How does a small protein grip a surface crowded with positive charge? The site on this target, a DUF3168 domain-containing protein from Microbacteriaceae, mixes arginines with an asparagine and a few hydrophobic side chains, so a binder faces charged, polar and greasy groups at close quarters. All structures and binding outcomes here are model predictions, not laboratory findings.

Target sequence: MRFADVEAAVIPFIKARAGGVTVSTKVPATRPATFVRAWANGGAAINRVLEDVQVTVDVWAPSQPAASALAATIRTAFLNDLQAAFPLVRGVSEVTRPYSQPDETSERYRATYSLRVRATRT

Starting binder, 93 residues: SREEKIEKAFQKLDELIDKYPLDLEKVEDASDDTFELIVDSSPEEQKEFVSLLLKSYRKTKKTGSPEKIKEIRKFILEFPIPGVDLKKLLAQQ

In silico complex, binder last:
């Protein structure tokens, strides 16, 4: 049994819905004014066929309204569209709604989701 | 409904077990699909699932190679079903 690569699925999913902003699993060395980081940062196996995977999504933008709006767009996509796009995702729940967590130079919003993922046979 | 989904999953699994020639890969995939639905179910539904696993073992013993018999046995033993000793039940088949 093998679980899907959640990061490989969510990166292009976010890109398609976020209007062409940079989306990656890491903070780029040269930061765009607006960009998104999404990565798997925890979770646990439930049983032989299901696991929960935590995915954190960080959104940076030049202003708080822009960061908040982009985070809300991504939140709507995760809650409404992700399961249809990836049938191996059996459920999506919100661990934290988007909240402001600025860094020294940029507005940042962070949200965390729990994805229930079905294993496949190898 | 949940009950309807479980019933359909049992029907599909049972049909695959009865199909000739036996497609062990499809039986195993359907068994995992069914397990996803019954993992938190009643003891009666868990017993029915165990019954279907044992039926799949008996069919594989009748029609399968030694390699397939070893495969299905290993597959069945990996299911964590509370209060059920699958190793003992397989030995009785």
């Amino acid at each position: 049994m093998r679980f899907a690569d959640v990061e490989a699925a969510v990166i292009p999913f976010i890109k398609a819905r976020a209007g062409g902003v940079t989306v990656s699993t890491k903070v780029p060395a040269t930061r765009p004014a607006t960009f998104v980081r999404a990565w798997a940062n925890g979770g646990a196996a439930i049983n032989r066929v299901l696991e929960d995977v935590q995915v954190t999504v960080d959104v940076w933008a030049p202003s708080q309204p822009a960061a908040s709006a982009l985070a809300a767009t991504i939140r709507t996509a995760f809650l409404n569209d992700l399961q249809a796009a990836f049938p191996l995702v059996r459920g999506v729940s919100e661990v934290t709604r988007p909240y402001s967590q600025p860094d020294e130079t940029s507005e940042r919003y962070r949200a965390t989701y729990s994805l229930r993922v079905r294993a496949t046979r190898t | 409904s949940r009950e309807e989904k479980i019933e359909k999953a049992f029907q599909k699994l049972d049909e695959l077990i009865d199909k000739y020639p036996l497609d062990l890969e499809k039986v195993e995939d359907a068994s995992d699909d069914t397990f996803e639905l019954i993992v938190d179910s009643s003891p009666e539904e868990q017993k029915e699932f165990v019954s279907l696993l044992l039926k799949s073992y008996r069919k594989t013993k009748k029609t399968g190679s030694p390699e397939k018999i070893k495969e299905i046995r290993k597959f069945i033993l990996e299911f964590p079903i509370p209060g059920v000793d699958l190793k003992k039940l397989l030995a009785q088949q």

The starting binder meets the target mainly through helix 2, which carries several acidic residues and Phe35. Helix 4 and a neighbouring loop also reach the target's Arg48. Each candidate changes the running best binder, and every arginine named below belongs to the target.

## Candidate 1: two loops

Is the target predicted to be bound less tightly after Val39Gln + Phe79Glu + Pro80Gln? No, about equally tightly.

The binder's Val39 only grazes the target's Asn47, whereas Gln39 hydrogen-bonds to it. Position 79 trades packing on Arg48 for a salt bridge, and position 80 makes no lasting contact either way. Phe75 gains contact with Arg121, but Glu28, Asp29 and Glu78 lose their salt bridges. Gains and losses may cancel, and the starting binder stays.

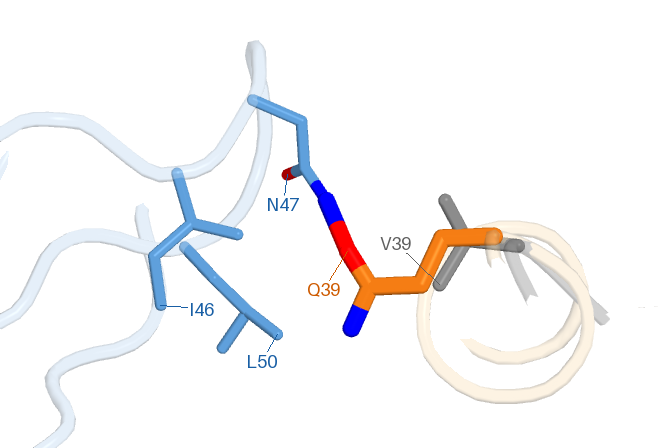
Val39Gln, with the old side chain in gray, the new one in orange and the target's Ile46, Asn47 and Leu50 in blue. Here and below, any dashes link polar atoms that lie close in one sampled model; only those that persist from model to model count as bonds in the text.

## Candidate 2: position 35

What binding outcome is expected from Phe35Leu? A large improvement over the running best.

On helix 2, Phe35 lies against the target's Asn47, Arg48 and Val49, while leucine touches only Asn47 and Val49. However, the binder's Val39 now reaches the target's Leu50, and Asp40 pairs with Arg116. The smaller hydrophobic side chain probably lets the adjoining loop settle onto the target. Leu35 is carried forward.

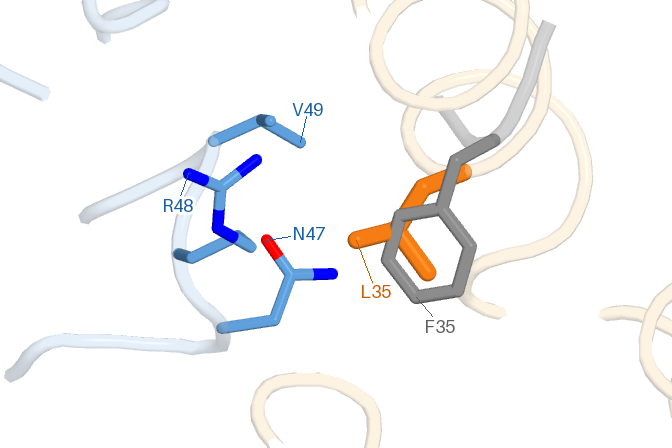
Phe35Leu beside the target's Asn47, Arg48 and Val49.

## Candidate 3: positions 28 and 36

Does Glu28Trp + Glu36Asp bring about stronger predicted binding? No, it weakens sharply, and the complex cannot be placed reliably.

Both positions lie on helix 2. Glu28 only brushes Arg121, but Glu36 rests on the target's Leu50 and forms salt bridges with Arg90 and Arg118. Aspartate, one carbon shorter, may not reach both partners, although the bulky tryptophan could also be responsible. Neither change is kept.

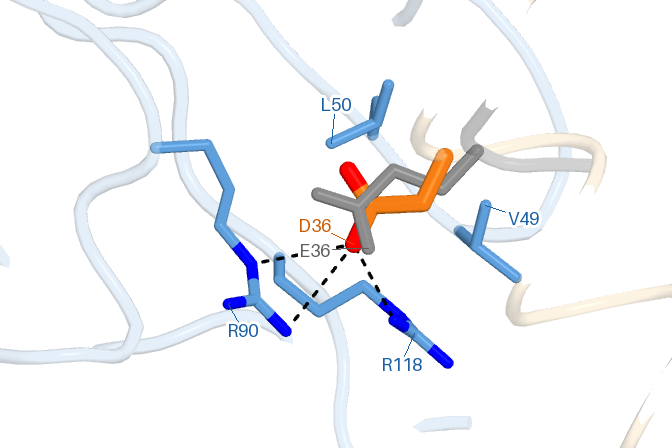
Glu36Asp with the target's Val49, Leu50, Arg90 and Arg118.

## Candidate 4: position 36

Is Glu36Lys worth synthesizing for tighter binding? No, it is predicted to bind far worse.

No dependable binding geometry emerges. Lysine puts a positive charge where glutamate bridges Arg90 and Arg118, presumably turning attraction into repulsion. Glu36 stays.

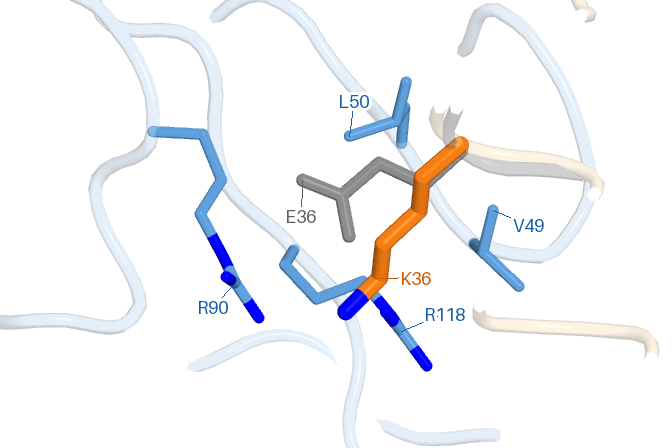
Glu36Lys laid onto the earlier design's pose, with the target's Val49, Leu50, Arg90 and Arg118.

## Candidate 5: position 40

Is Asp40Asn predicted to bind better, worse or the same? Much worse.

Asp40, in the loop after helix 2, forms a salt bridge with Arg116. Asparagine has nearly the same shape but no charge, and with it the binder's placement becomes uncertain. The charge itself therefore seems to matter, and Asp40 remains.

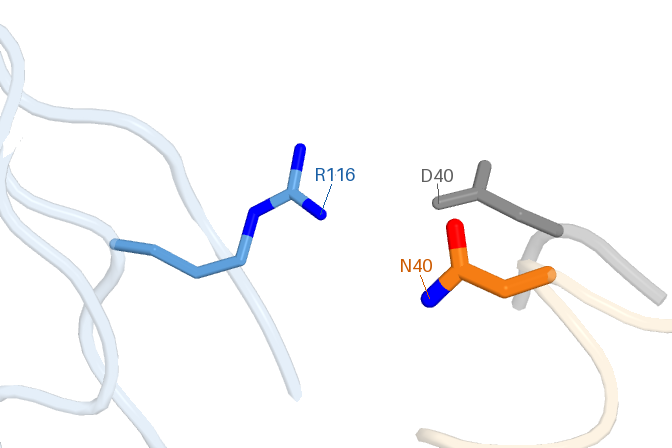
Asp40Asn superimposed on the earlier design's pose, near the target's Arg116.

## Candidate 6: position 32

Is the target expected to be held less tightly after Asp32Ser? Yes, far less tightly.

From helix 2, Asp32 pairs with both Arg48 and Arg121 and touches the target's Val49. Serine is too short and neutral to be a likely substitute for that double bridge, and the model finds no convincing fit. Asp32 is retained.

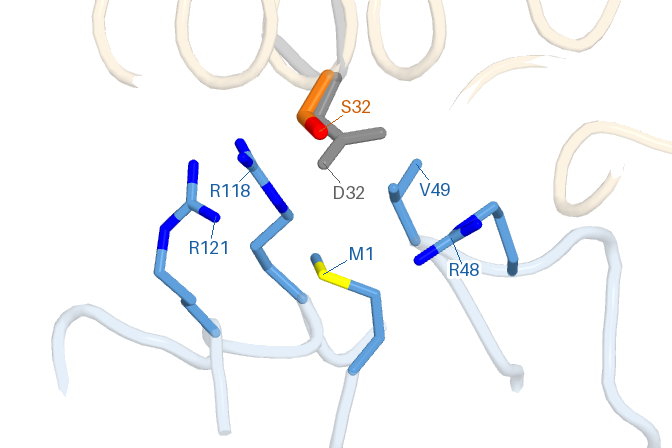
Asp32Ser among the target's Met1, Arg48, Val49, Arg118 and Arg121.

## Candidate 7: positions 28 and 75

How is Glu28Tyr + Phe75Tyr expected to affect binding? It is likely impaired relative to the running best.

Tyr28 is as marginal a neighbour of Arg121 as Glu28 is, and on helix 4 Tyr75 lies against Arg48 just as Phe75 does. The binder's Glu25 even gains a salt bridge with Arg121. These contacts do not explain the decline, and the pair is dropped.

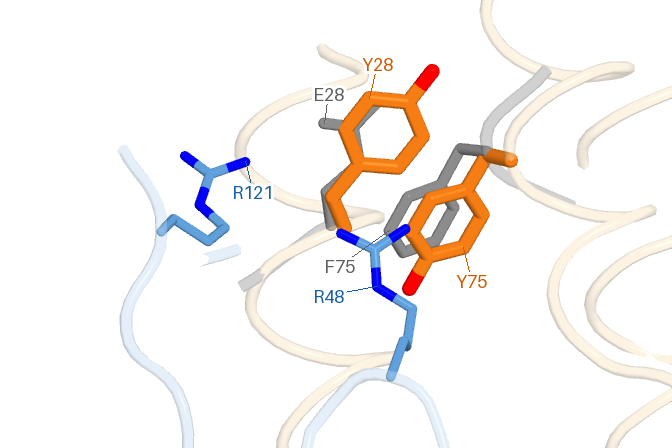
Glu28Tyr + Phe75Tyr with the target's Arg48 and Arg121.

## Candidate 8: positions 29 and 39

Does Asp29Ala + Val39Ser strengthen binding in the model? Yes, stronger binding results.

On helix 2, position 29 gives up a salt bridge with Arg121 and packs against it instead. In the loop, position 39 exchanges contact with the target's Leu50 for a hydrogen bond to its Asn47. Small side chains may fit these spots more comfortably, though this candidate cannot divide the credit. Both changes are carried forward.

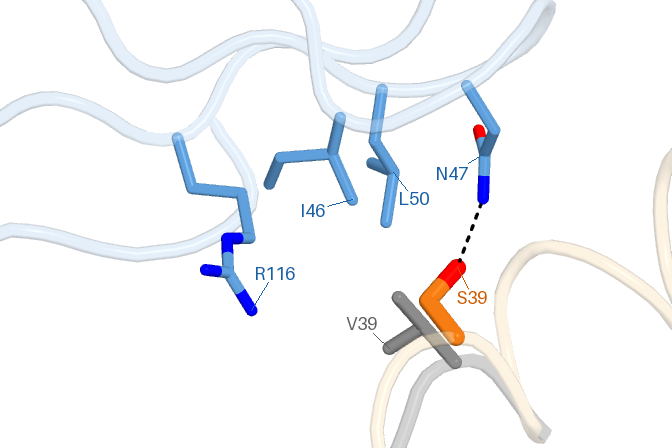
Val39Ser near the target's Ile46, Asn47, Leu50 and Arg116.

## Candidate 9: positions 29, 32 and 39

Would Ala29Gln + Asp32Trp + Ser39His be worth making for a tighter grip? No, predicted binding is far worse, with no trustworthy docking arrangement.

Three larger side chains replace Ala29 against Arg121, Ser39 at the target's Asn47, and Asp32, which bridges two arginines and touches the target's Met1 and Val49. Losing the Asp32 charge is a plausible cause, as with serine, but crowding could contribute. All three changes are discarded.

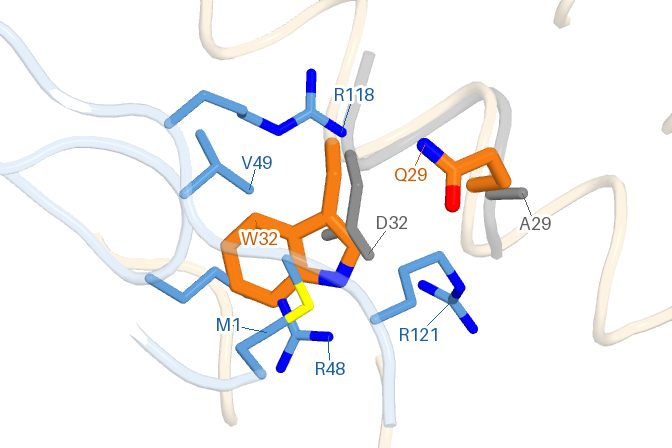
Ala29Gln + Asp32Trp laid onto the earlier design's pose, with the target's Met1, Arg48, Val49, Arg118 and Arg121.

## Candidate 10: positions 29, 32 and 78

Does Ala29Leu + Asp32Leu + Glu78Gln come out better, worse or the same for predicted binding? Far worse.

The changes enlarge the side chain facing Arg121 and remove two charges that pair with Arg48, those of Asp32 and of Glu78 on helix 4. The complex again lacks a reliable geometry. Hydrophobic bulk appears a poor substitute for Asp32, although no single change is isolated. The running best stands.

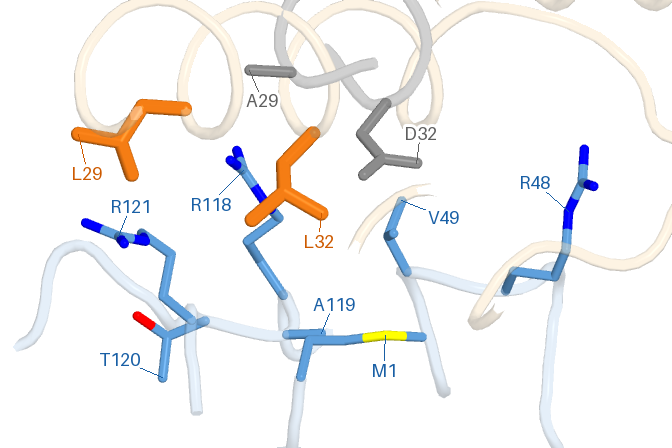
Ala29Leu + Asp32Leu with target residues including Met1, Arg48, Val49, Arg118 and Arg121.

## Candidate 11: position 75

Does Phe75Tyr alone loosen the predicted hold on the target? No, the hold is about equally tight.

Either ring lies against Arg48, and the added hydroxyl brings no evident benefit. This casts suspicion on Glu28Tyr in candidate 7, though the binder has changed since then. Phe75 stays in the running best.

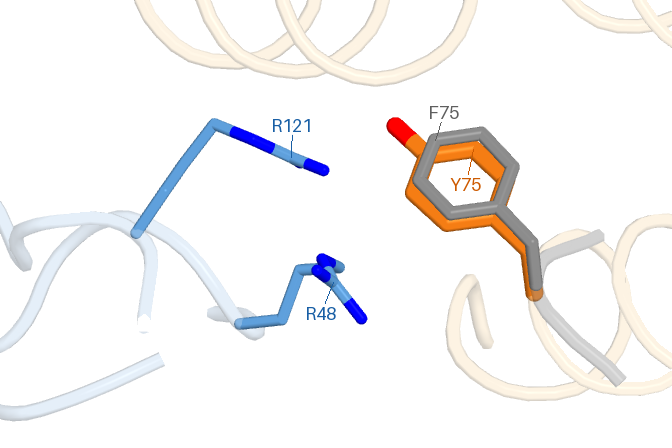
Phe75Tyr with the target's Arg48 and Arg121.

## Candidate 12: position 78

What is the expected effect of Glu78Asp? Binding is likely comparable to that of the running best.

Both acids touch Arg48 and form a salt bridge with it, so this helix 4 position seems to tolerate a shorter reach. The change is not adopted.

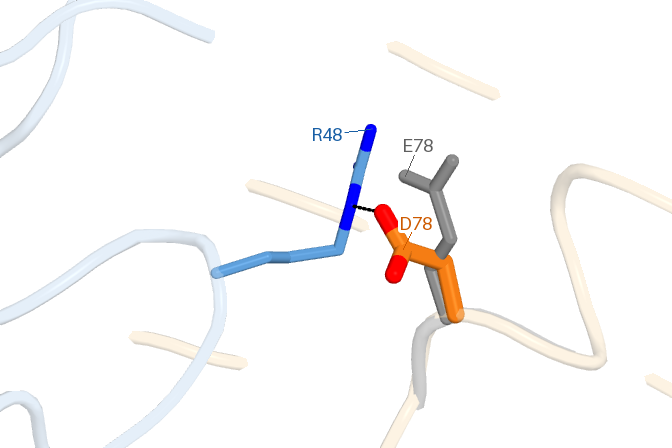
Glu78Asp beside the target's Arg48.

## Candidate 13: positions 75, 78 and 80

Does Phe75Tyr + Glu78Asp + Pro80Thr give stronger computed binding? Yes, binding strengthens.

Tyr75 keeps the ring contact with Arg48, while Asp78 keeps the salt bridge but loses the packing. Neither proline nor threonine at 80 contacts the target consistently, so contacts alone do not explain the gain. Since the first two changes are neutral singly, replacing the rigid proline may help the loop adjust, or the three may cooperate. All are carried forward.

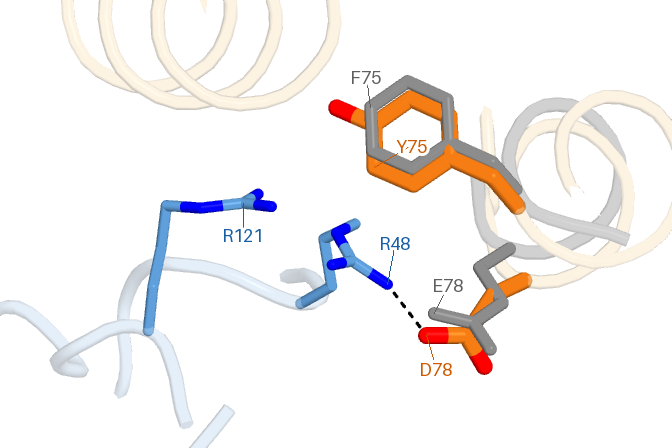
Phe75Tyr + Glu78Asp with the target's Arg48 and Arg121.

## Candidate 14: positions 29 and 78

Is Ala29Asp + Asp78Glu worth synthesizing if tighter binding is the goal? No, the model expects it to bind worse.

Both changes restore starting residues. Asp29 forms a salt bridge with Arg121 in place of alanine's packing, and Glu78 pairs with Arg48 as Asp78 does. The extra ion pair evidently does not guarantee a gain, and neither change is kept.

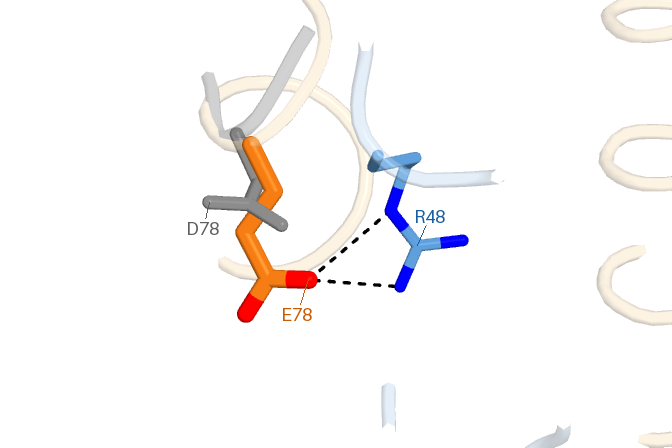
Asp78Glu next to the target's Arg48.

## Candidate 15: position 29

Is Ala29Asp by itself better, worse or the same for predicted binding? Worse.

The salt bridge with Arg121 returns, but the binder's Asp32 loses its contact with the target's Met1. Aspartate at 29 may disturb the seating of helix 2, or cost more to strip of water than the bridge repays. This change could account for the previous candidate's decline too. Ala29 stays.

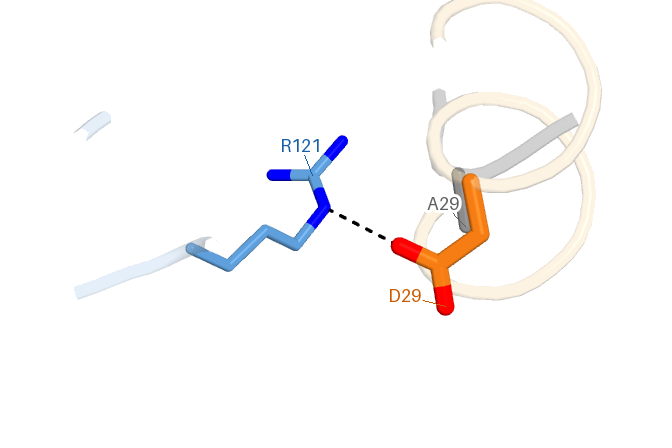
Ala29Asp beside the target's Arg121.

## Candidate 16: positions 11, 78 and 79

Will the target be bound less tightly in the model after Gln11Lys + Asp78Ser + Phe79Val? No, more tightly.

Position 11, on helix 1, has no persistent target contact before or after. Ser78 replaces the salt bridge to Arg48 with a hydrogen bond, and Val79 only skims that arginine where Phe79 packs against it. The binder's Thr80 now rests on the target's Asn47. Less bulk may let the loop move closer, but no change can be credited individually. All three are kept.

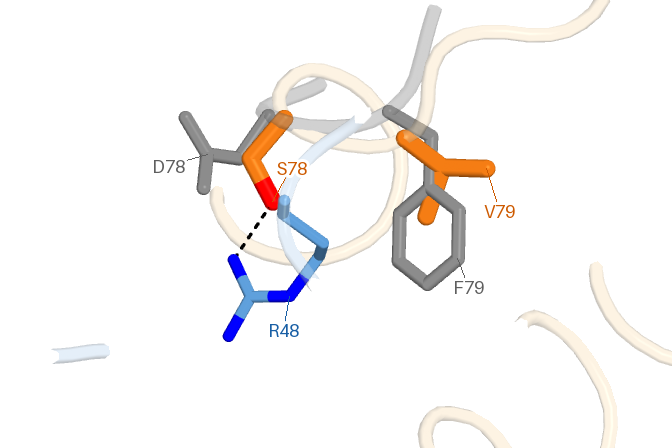
Asp78Ser + Phe79Val at the target's Arg48.

## What this target wants

Candidate 16 is the overall best, with a confidently modelled interface and predicted binding far better than the starting binder's.

Final binder: SREEKIEKAFKKLDELIDKYPLDLEKVEAASDDTLELISDSSPEEQKEFVSLLLKSYRKTKKTGSPEKIKEIRKYILSVTIPGVDLKKLLAQQ

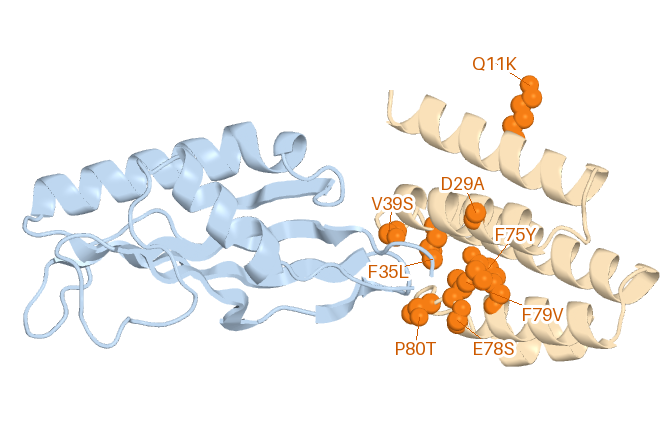
The whole final complex, with the target in pale blue, the binder in pale orange and side chains that differ from the start as orange spheres.

The predictions favor three acidic anchors on the binder: Asp32 between Arg48 and Arg121, Glu36 between Arg90 and Arg118, and Asp40 at Arg116. Glu28 and Asp33 add salt bridges to Arg121 and Arg118, respectively.

Around these anchors, the predictions favor modest side chains: leucine over phenylalanine at 35, against the target's Asn47 and Val49, and alanine over aspartate at 29. Either phenylalanine or tyrosine at 75 can cover Arg48. Ser39, Ser78, Val79 and Thr80 suit the region around the target's Asn47 and Arg48, though each is supported only in combination.

The predictions argue against removing or reversing an anchor's charge and, less certainly, against large rings at 28. They also warn against giving every arginine as many acids as possible, since a small neutral neighbour can serve better than another salt bridge.